A minibinder against endoribonuclease YbeY

Target, YbeY from Chlamydiia bacterium (possibly a single domain): MQVIVENDQHDLPIGVGSVEPLVRLVLEMEACRRDEVGIHFVTVEAISALHQEYFDDPTPTDCISFPADSPAPYRPLGDVFVCPQIALDYAREHQTDPYEEVTLYVVHGLLHLLGYGDQTEEEQTVMRQKEAEAMELLKKKKSLLQS

Starting binder, 72 residues: SSYKRNLAKIAERARRKILENRREEGGEEPDEAEVFRIIREELREFMKLDIIEMLVTLAKLYKEAGLPIYAR

Structure prediction before any mutation:
Amino acid sequence: MQVIVENDQHDLPIGVGSVEPLVRLVLEMEACRRDEVGIHFVTVEAISALHQEYFDDPTPTDCISFPADSPAPYRPLGDVFVCPQIALDYAREHQTDPYEEVTLYVVHGLLHLLGYGDQTEEEQTVMRQKEAEAMELLKKKKSLLQS
Amino acid sequence: SSYKRNLAKIAERARRKILENRREEGGEEPDEAEVFRIIREELREFMKLDIIEMLVTLAKLYKEAGLPIYAR
């Protein structure tokens, strides 16, 4: 598994070396057998423009997942685009840790790539359960995102 | 990066989906080579764009191909 990390924002300092261990733990938890995944940290402007183009809604979102599918021997899982500014705003409002929040956005995006939905109430319950399992594992392994 | 490699594969899949959808709707079919040439041209312009324009182009290609994306 190749974990590709791109950081195109400066709102929340992201130690890019903290991303790969996090991603590997989540993917191992789900027994993922894909060959590549991309994690991208982007500005509010960038994620809003993306949201507007696909959904006709400029409202900023915390993460967007682009699944991949390839019948070839090399099988990418997809790409997750995360907006750390949204995590900062949330953490400020709720007096919580922005690094825990942005970690949750990466986890949520990975779970979407792994085939978990969140459109129905039942899907949302499963998603929340998987998020909680992943976050507990990451905390135990001291593998939350950090500066 | 994975999304850049994936863009070429996604563009190929988008071409197939566009051709498939047009046949199902009974519209005139463009030459397959012409559709593929158009997608390649979009990808070449994608490589010249800044990050925002690249992401918008990626979203557009997924939308044209009928491929899902998931937003939180």
């Amino acid at each position: 598994m190749q974990v590709i990390v791109e950081n195109d924002q400066h709102d929340l300092p992201i130690g890019v070396g903290s991303v790969e261990p996090l991603v590997r733990l989540v993917l191992e938890m789900e027994a993922c057998r894909r060959d590549e995944v991309g994690i991208h940290f982007v500005t509010v402007e960038a994620i809003s423009a993306l949201h507007q183009e696909y959904f006709d809604d400029p409202t900023p979102t915390d993460c967007i997942s682009f699944p991949a599918d390839s019948p070839a021997p090399y099988r990418p899982l997809g790409d997750v685009f995360v907006c750390p500014q949204i995590a900062l705003d949330y953490a400020r409002e709720h007096q919580t840790d922005p690094y825990e929040e942005v970690t949750l956005y990466v986890v949520h995006g990975l779970l979407h790539l792994l085939g978990y939905g969140d459109q129905t109430e039942e899907e949302q319950t499963v998603m929340r359960q998987k998020e909680a399992e992943a976050m507990e594992l990451l905390k135990k392994k001291k593998s939350l995102l950090q500066s | 990066s994975s999304y850049k490699r994936n863009l070429a594969k996604i563009a190929e899949r988008a071409r197939r989906k566009i051709l498939e959808n047009r046949r199902e709707e009974g519209g005139e079919e463009p030459d397959e080579a012409e559709v593929f040439r158009i997608i390649r041209e979009e990808l070449r312009e994608f490589m010249k764009l800044d990050i925002i324009e690249m992401l918008v182009t990626l979203a557009k290609l997924y939308k044209e191909a009928g491929l899902p994306i998931y937003a939180r």

The site spanned both sheet and helix on the target. The binder's first helix lay against target strand residues I4, E6, E36 and D79. Its third helix met the target helix bearing A46, L50, E53 and Y54, along with F66 and F81 of the sheet, and its tail ran past target C63 and S65 toward H108 and H112.

All structures here were modeled rather than measured, so every effect on binding is a prediction. Each variant was made from, and compared with, the best design so far, called the template.

1. R15->L replaced an arginine in the binder's first helix that had no stable contact with the target. The result was a large predicted gain, and the variant became the template. Leucine made no stable contact either, but binder A33 now touched target P73 and Y74, binder F36 touched target S70, and binder R72 lost its backbone hydrogen bond to target T61. The effect was presumably indirect, perhaps through the packing of the binder's own helices.

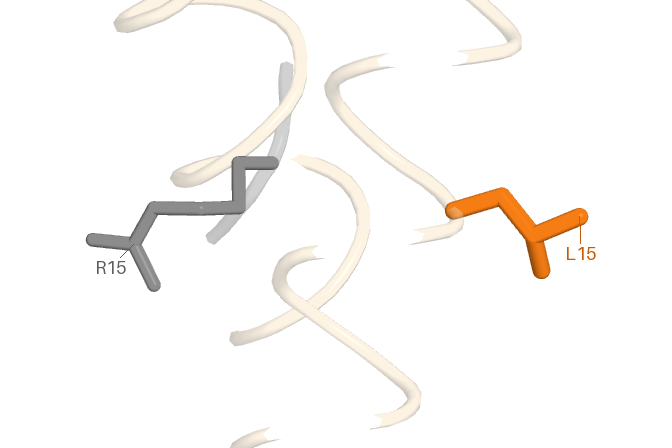
R15->L with the old binder laid onto the new pose, old side chain gray and new orange; target residues, blue in close-ups, are too distant to appear here. Only one of the repeated predictions is pictured each time, with dashes for its possible hydrogen bonds; the description keeps to bonds found in a majority of the models.

2. Y3->V shortened a first-helix residue that, in this template, no longer touched the target consistently. The mutation was expected to enhance affinity greatly and was kept. Valine packed on target E6, and binder S2 and N6 formed hydrogen bonds to that glutamate, with N6 also reaching target I4. The recent contacts of binder A33 and F36 disappeared. A smaller side chain may have let the start of the helix settle against the sheet.

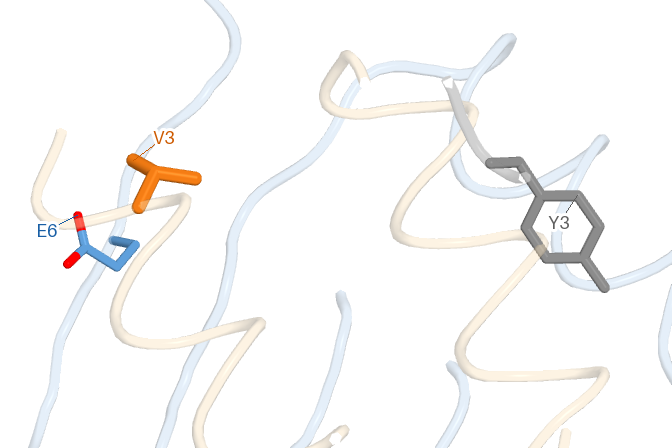
Y3->V beside target E6, with the old binder laid onto the new pose.

3. L58->P altered a third-helix leucine that only grazed target F66. The predicted loss was large, and the template stood. No reliable binding arrangement emerged. Proline lacks the amide hydrogen needed within a helix, so it probably distorted the segment carrying much of the interface.

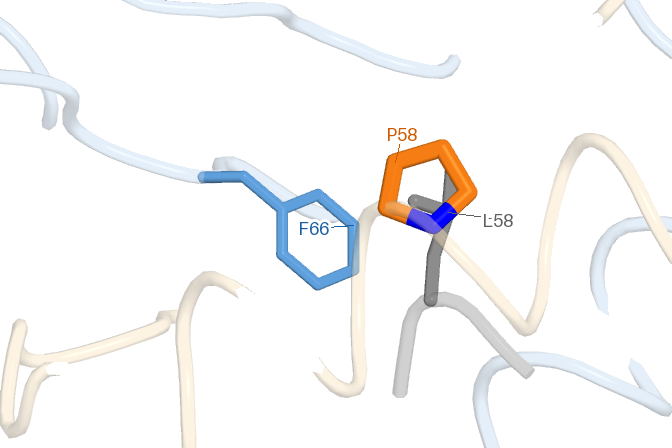
L58->P near target F66.

4. L55->Y, Y62->V and I69->M were combined. In the third helix, L55 had packed on target A46, L50 and F81, and Y62 had rested on target F66 and hydrogen-bonded to the P67 backbone; tail residue I69 had touched target Y54, F55 and F66. The set was predicted to impair binding severely and was dropped. The binder adopted a different pose, with its Y55 against target Y54, F66, D79 and F81, its V62 without stable contact, and its M69 on Y54 alone. The original hydrophobic fit was apparently disrupted, though no single mutation could be blamed.

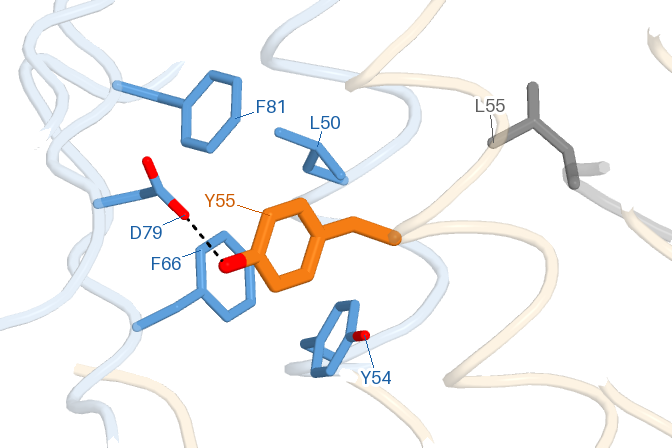
L55->Y among target L50, Y54, F66, D79 and F81, with the old binder laid onto the new pose.

5. N6->S and A14->V in the first helix accompanied F36->R in the second. Of the old residues, only N6 had engaged the target, packing on I4 and hydrogen-bonding to E6. The combination was predicted to be beneficial and became the template. Serine kept the hydrogen bond and packed on target E6, while binder V14 and R36 made no lasting contact. The contacts did not explain the gain or reveal which mutation supplied it.

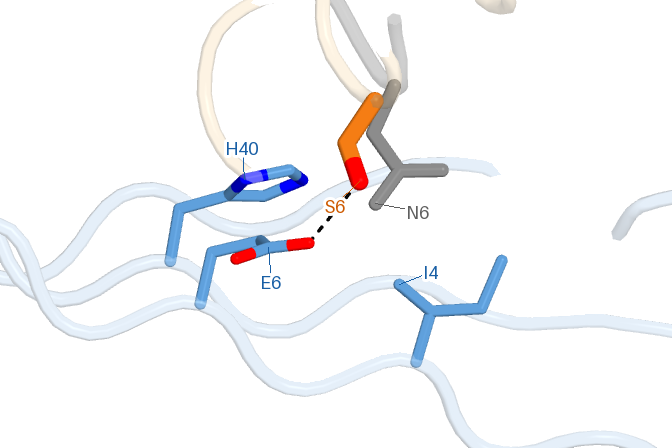
N6->S near target I4, E6 and H40.

6. I10->F and K17->R in the first helix were joined by A59->M in the third. I10 had packed on target D79 and F81, K17 had formed a salt bridge with target D69, and A59 had lain against target E53 and Y54. A large predicted loss ruled the variant out. The model could not place it with confidence. Enlarging two closely packed residues may have crowded the interface, but their effects were not separated here.

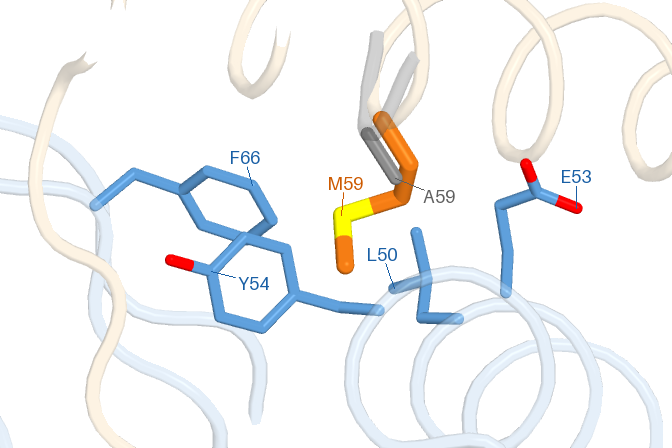
A59->M among target L50, E53, Y54 and F66.

7. K17->M removed the first-helix charge that paired with target D69. It was predicted to be neutral, and the template was unchanged. Methionine only brushed D69, and binder L67 lost its contact with that residue. The salt bridge evidently contributed little, as is common for ion pairs exposed to water.

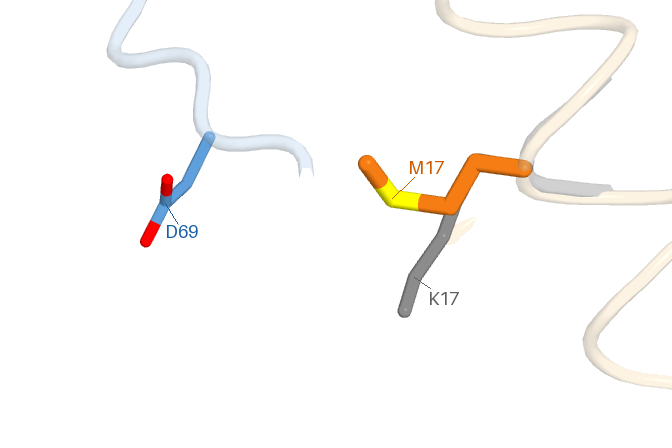
K17->M beside target D69.

8. P68->I changed a tail residue in faint contact with target Y54 and P67. Affinity was expected to stay about the same, so the mutation was not retained. Isoleucine touched those residues just as lightly, although binder I69 gained packing on target I64 and binder Y70 on target S65. The tail apparently did not depend on proline's rigidity here.

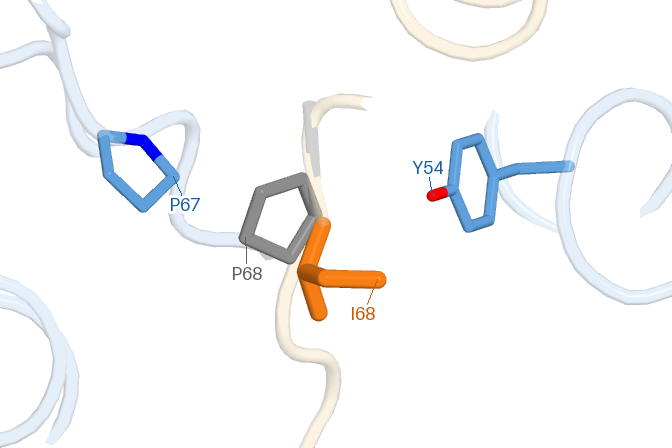
P68->I near target Y54 and P67.

9. S2->N, Y62->M and A71->I spanned the first helix, third helix and tail. S2 had hydrogen-bonded to target E6, Y62 had packed on target F66 and P67 and bonded to the P67 backbone, and A71 had touched target F55. Together they were predicted to be strongly deleterious and were discarded. Asparagine scarcely reached E6, methionine kept only F66, and isoleucine spread across target H51, F55 and I64. Losing the tyrosine's ring and hydroxyl was a plausible cause, though not an isolated one.

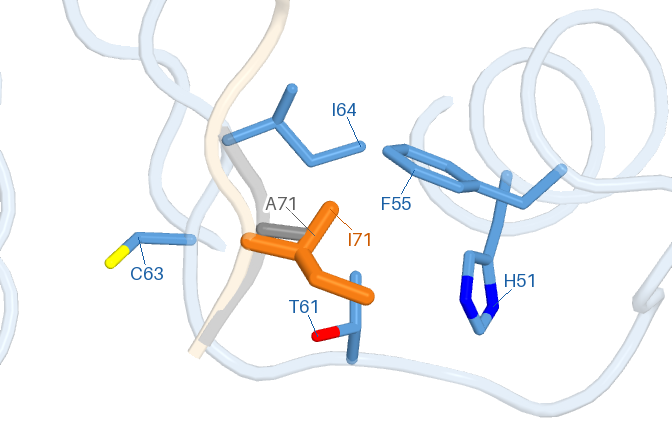
A71->I among target H51, F55, T61, C63 and I64.

10. L58->M returned to the third-helix leucine at the edge of target F66. Neither gain nor loss was predicted, and leucine stayed. Methionine packed on target F66 and F81, while binder A59 lost contact with target Y54. Tolerance of this helix-friendly residue suggested that proline had harmed the backbone, rather than removing an essential side chain.

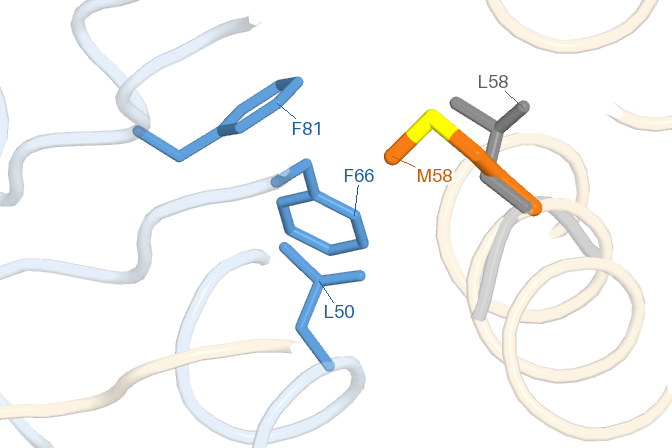
L58->M near target L50, F66 and F81.

11. V56->Q in the third helix came with L67->I and I69->Y in the tail. V56 had packed on target A49 and E53, L67 had touched target D69 and bonded through its backbone to target Y54, and I69 had met target Y54, F55 and F66. The variant was expected to reduce affinity sharply and was set aside. Glutamine kept only A49, and isoleucine kept the bond to Y54. Tyrosine added packing on target I64 and a hydrogen bond to the target L50 backbone, but binder K63 lost its salt bridge and hydrogen bond to target E53. The added contacts seemingly could not offset a looser hold on the target helix.

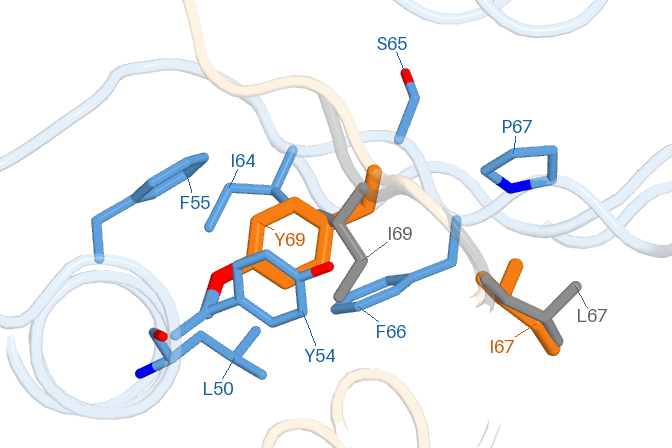
I69->Y and L67->I among target L50, Y54, F55, I64, S65, F66 and P67.

12. S2->P replaced the serine that hydrogen-bonded to target E6 from the start of the first helix. Predicted binding was essentially unchanged, and the template was kept. Proline made only glancing contact with E6, so this bond appeared dispensable, making its loss an unlikely explanation for variant 9. Proline is also generally better tolerated in a helix's first turn than in its middle.

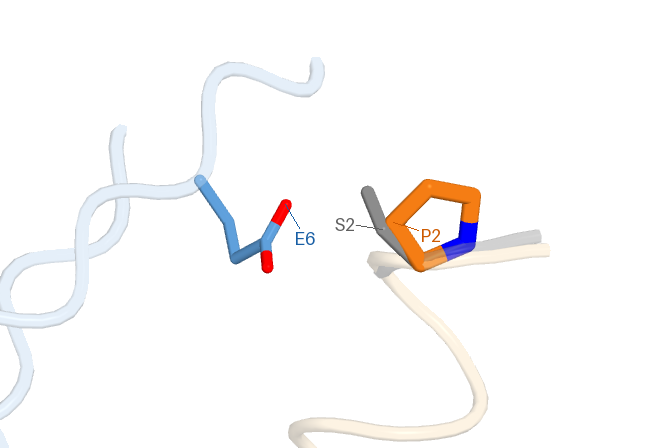
S2->P beside target E6.

13. Y62->I and K63->Y in the third helix were combined with R72->Y at the C-terminus. Y62 had engaged target F66 and P67, and K63 target E53 and Y54. R72 had formed a salt bridge with target D62, bonded through its backbone to target T61 and C63, and packed on target H108. These mutations brought a large predicted loss and were not kept. No dependable pose was found. Removing both charges and the tyrosine probably released several anchors at once.

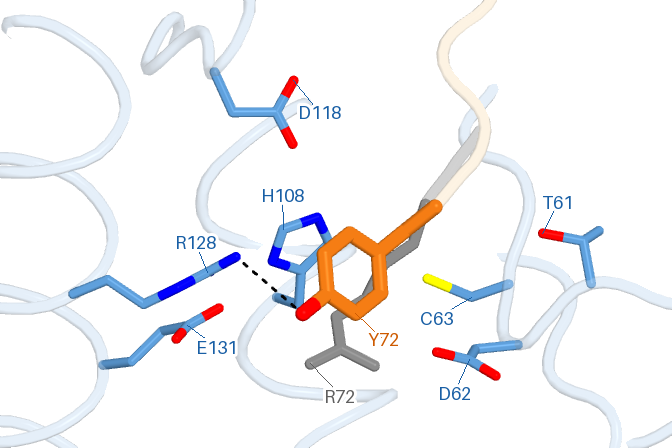
R72->Y among target T61, D62, C63, H108, D118, R128 and E131.

14. K17->I put a branched hydrophobic residue in place of the first-helix lysine paired with target D69. The predicted effect was negligible, leaving the template in place. Isoleucine hardly touched D69; binder L67 also lost that contact, and binder L55 lost target A46. As with methionine, the charge seemed unnecessary.

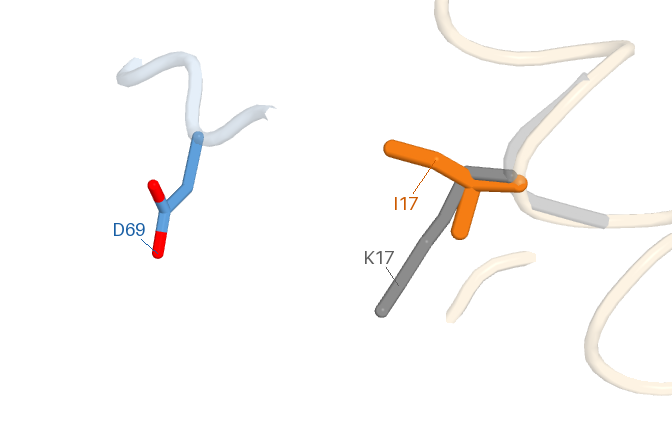
K17->I beside target D69.

15. A59->M, now made alone, enlarged the third-helix alanine lying against target E53 and Y54. It was predicted to impair binding greatly and was rejected. Methionine reached target L50, Y54 and F66, but binder K63 lost its salt bridge to target E53, binder L67 its backbone bond to Y54, and binder I69 its packing on target F55. The longer side chain likely acted as a wedge, which could also account for variant 6.

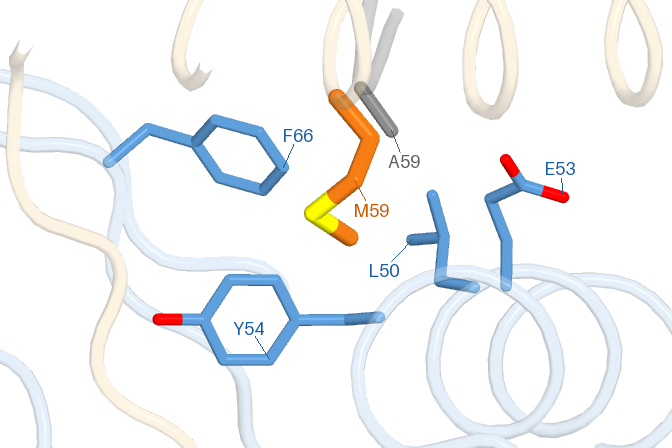
A59->M, as a single mutation, among target L50, E53, Y54 and F66.

16. S2->R, V56->F and R72->N changed the binder's contacts with target E6, with target A49 and E53, and with the target's T61 to C63 stretch and H108, respectively. A large loss was predicted, and none was carried forward. The complex could not be modeled convincingly. Crowding by phenylalanine or removal of the salt bridge to target D62 might have been responsible; neither was tested alone.

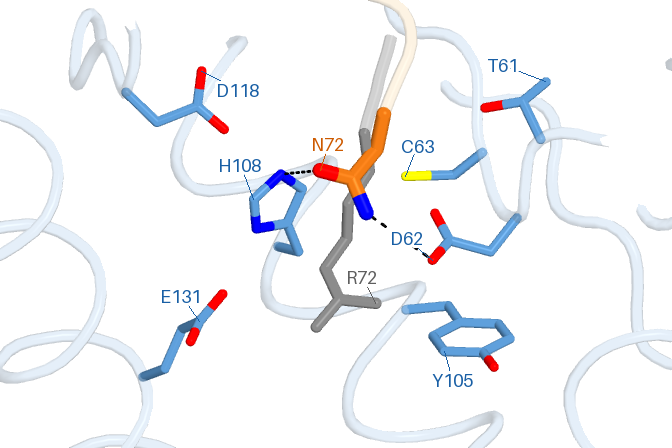
R72->N among target T61, D62, C63, Y105, H108, D118 and E131.

17. A71->K lengthened the tail residue that touched target F55. The mutation was predicted to be neutral and was not adopted. Lysine kept that contact and added packing and a hydrogen bond with target H51. The position apparently had room for a flexible side chain but gained little from it.

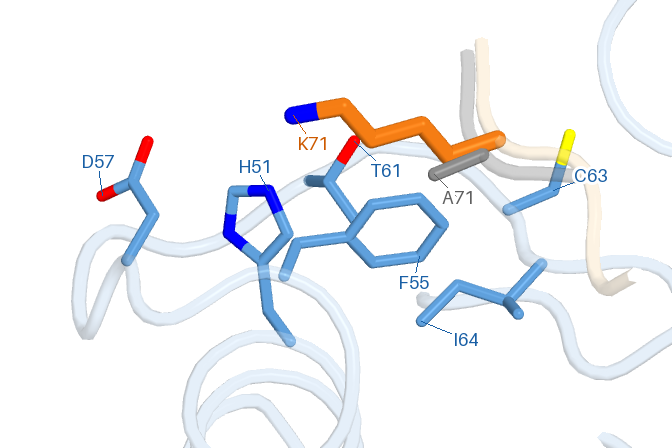
A71->K among target H51, F55, D57, T61, C63 and I64.

The best design was variant 5, which carried Y3->V, N6->S, A14->V, R15->L and F36->R. It had a confidently modeled interface and a large predicted gain over the start.

Final binder: SSVKRSLAKIAERVLRKILENRREEGGEEPDEAEVRRIIREELREFMKLDIIEMLVTLAKLYKEAGLPIYAR

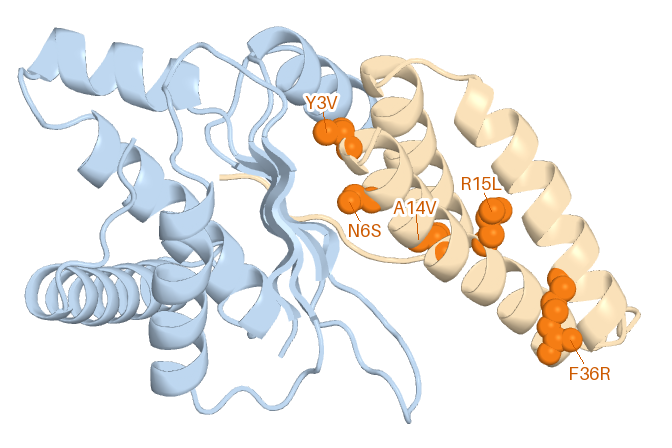
The final complex, with the target pale blue, the binder pale orange and the side chains that differ from the start as orange spheres.

The predictions favored an intact third helix fitted closely to the target's hydrophobic surface: leucine at binder position 55 against target L50 and F81, valine at 56 against A49 and E53, and a small alanine at 59 against Y54. They also favored retaining binder Y62 on target F66 and P67, binder I69 among the target's aromatic rings, and binder K63 and R72 opposite target E53 and D62. Apart from A59, these residues were changed only in groups, so their individual importance remained uncertain. Binder Y70 and R72 tied the tail to target S65 and C63 through backbone hydrogen bonds.

In the first helix, the predictions favored a compact valine at position 3 beside target E6 and leucine at 15, away from the interface. Binder I10 covered target F81, while K9 and R13 paired with acidic residues of the target's sheet. Positions 2, 17, 58, 68 and 71 each accepted a substitution without predicted benefit. The clearest things to avoid were proline within the third helix and a long side chain at 59, where new contacts came at the expense of their neighbors.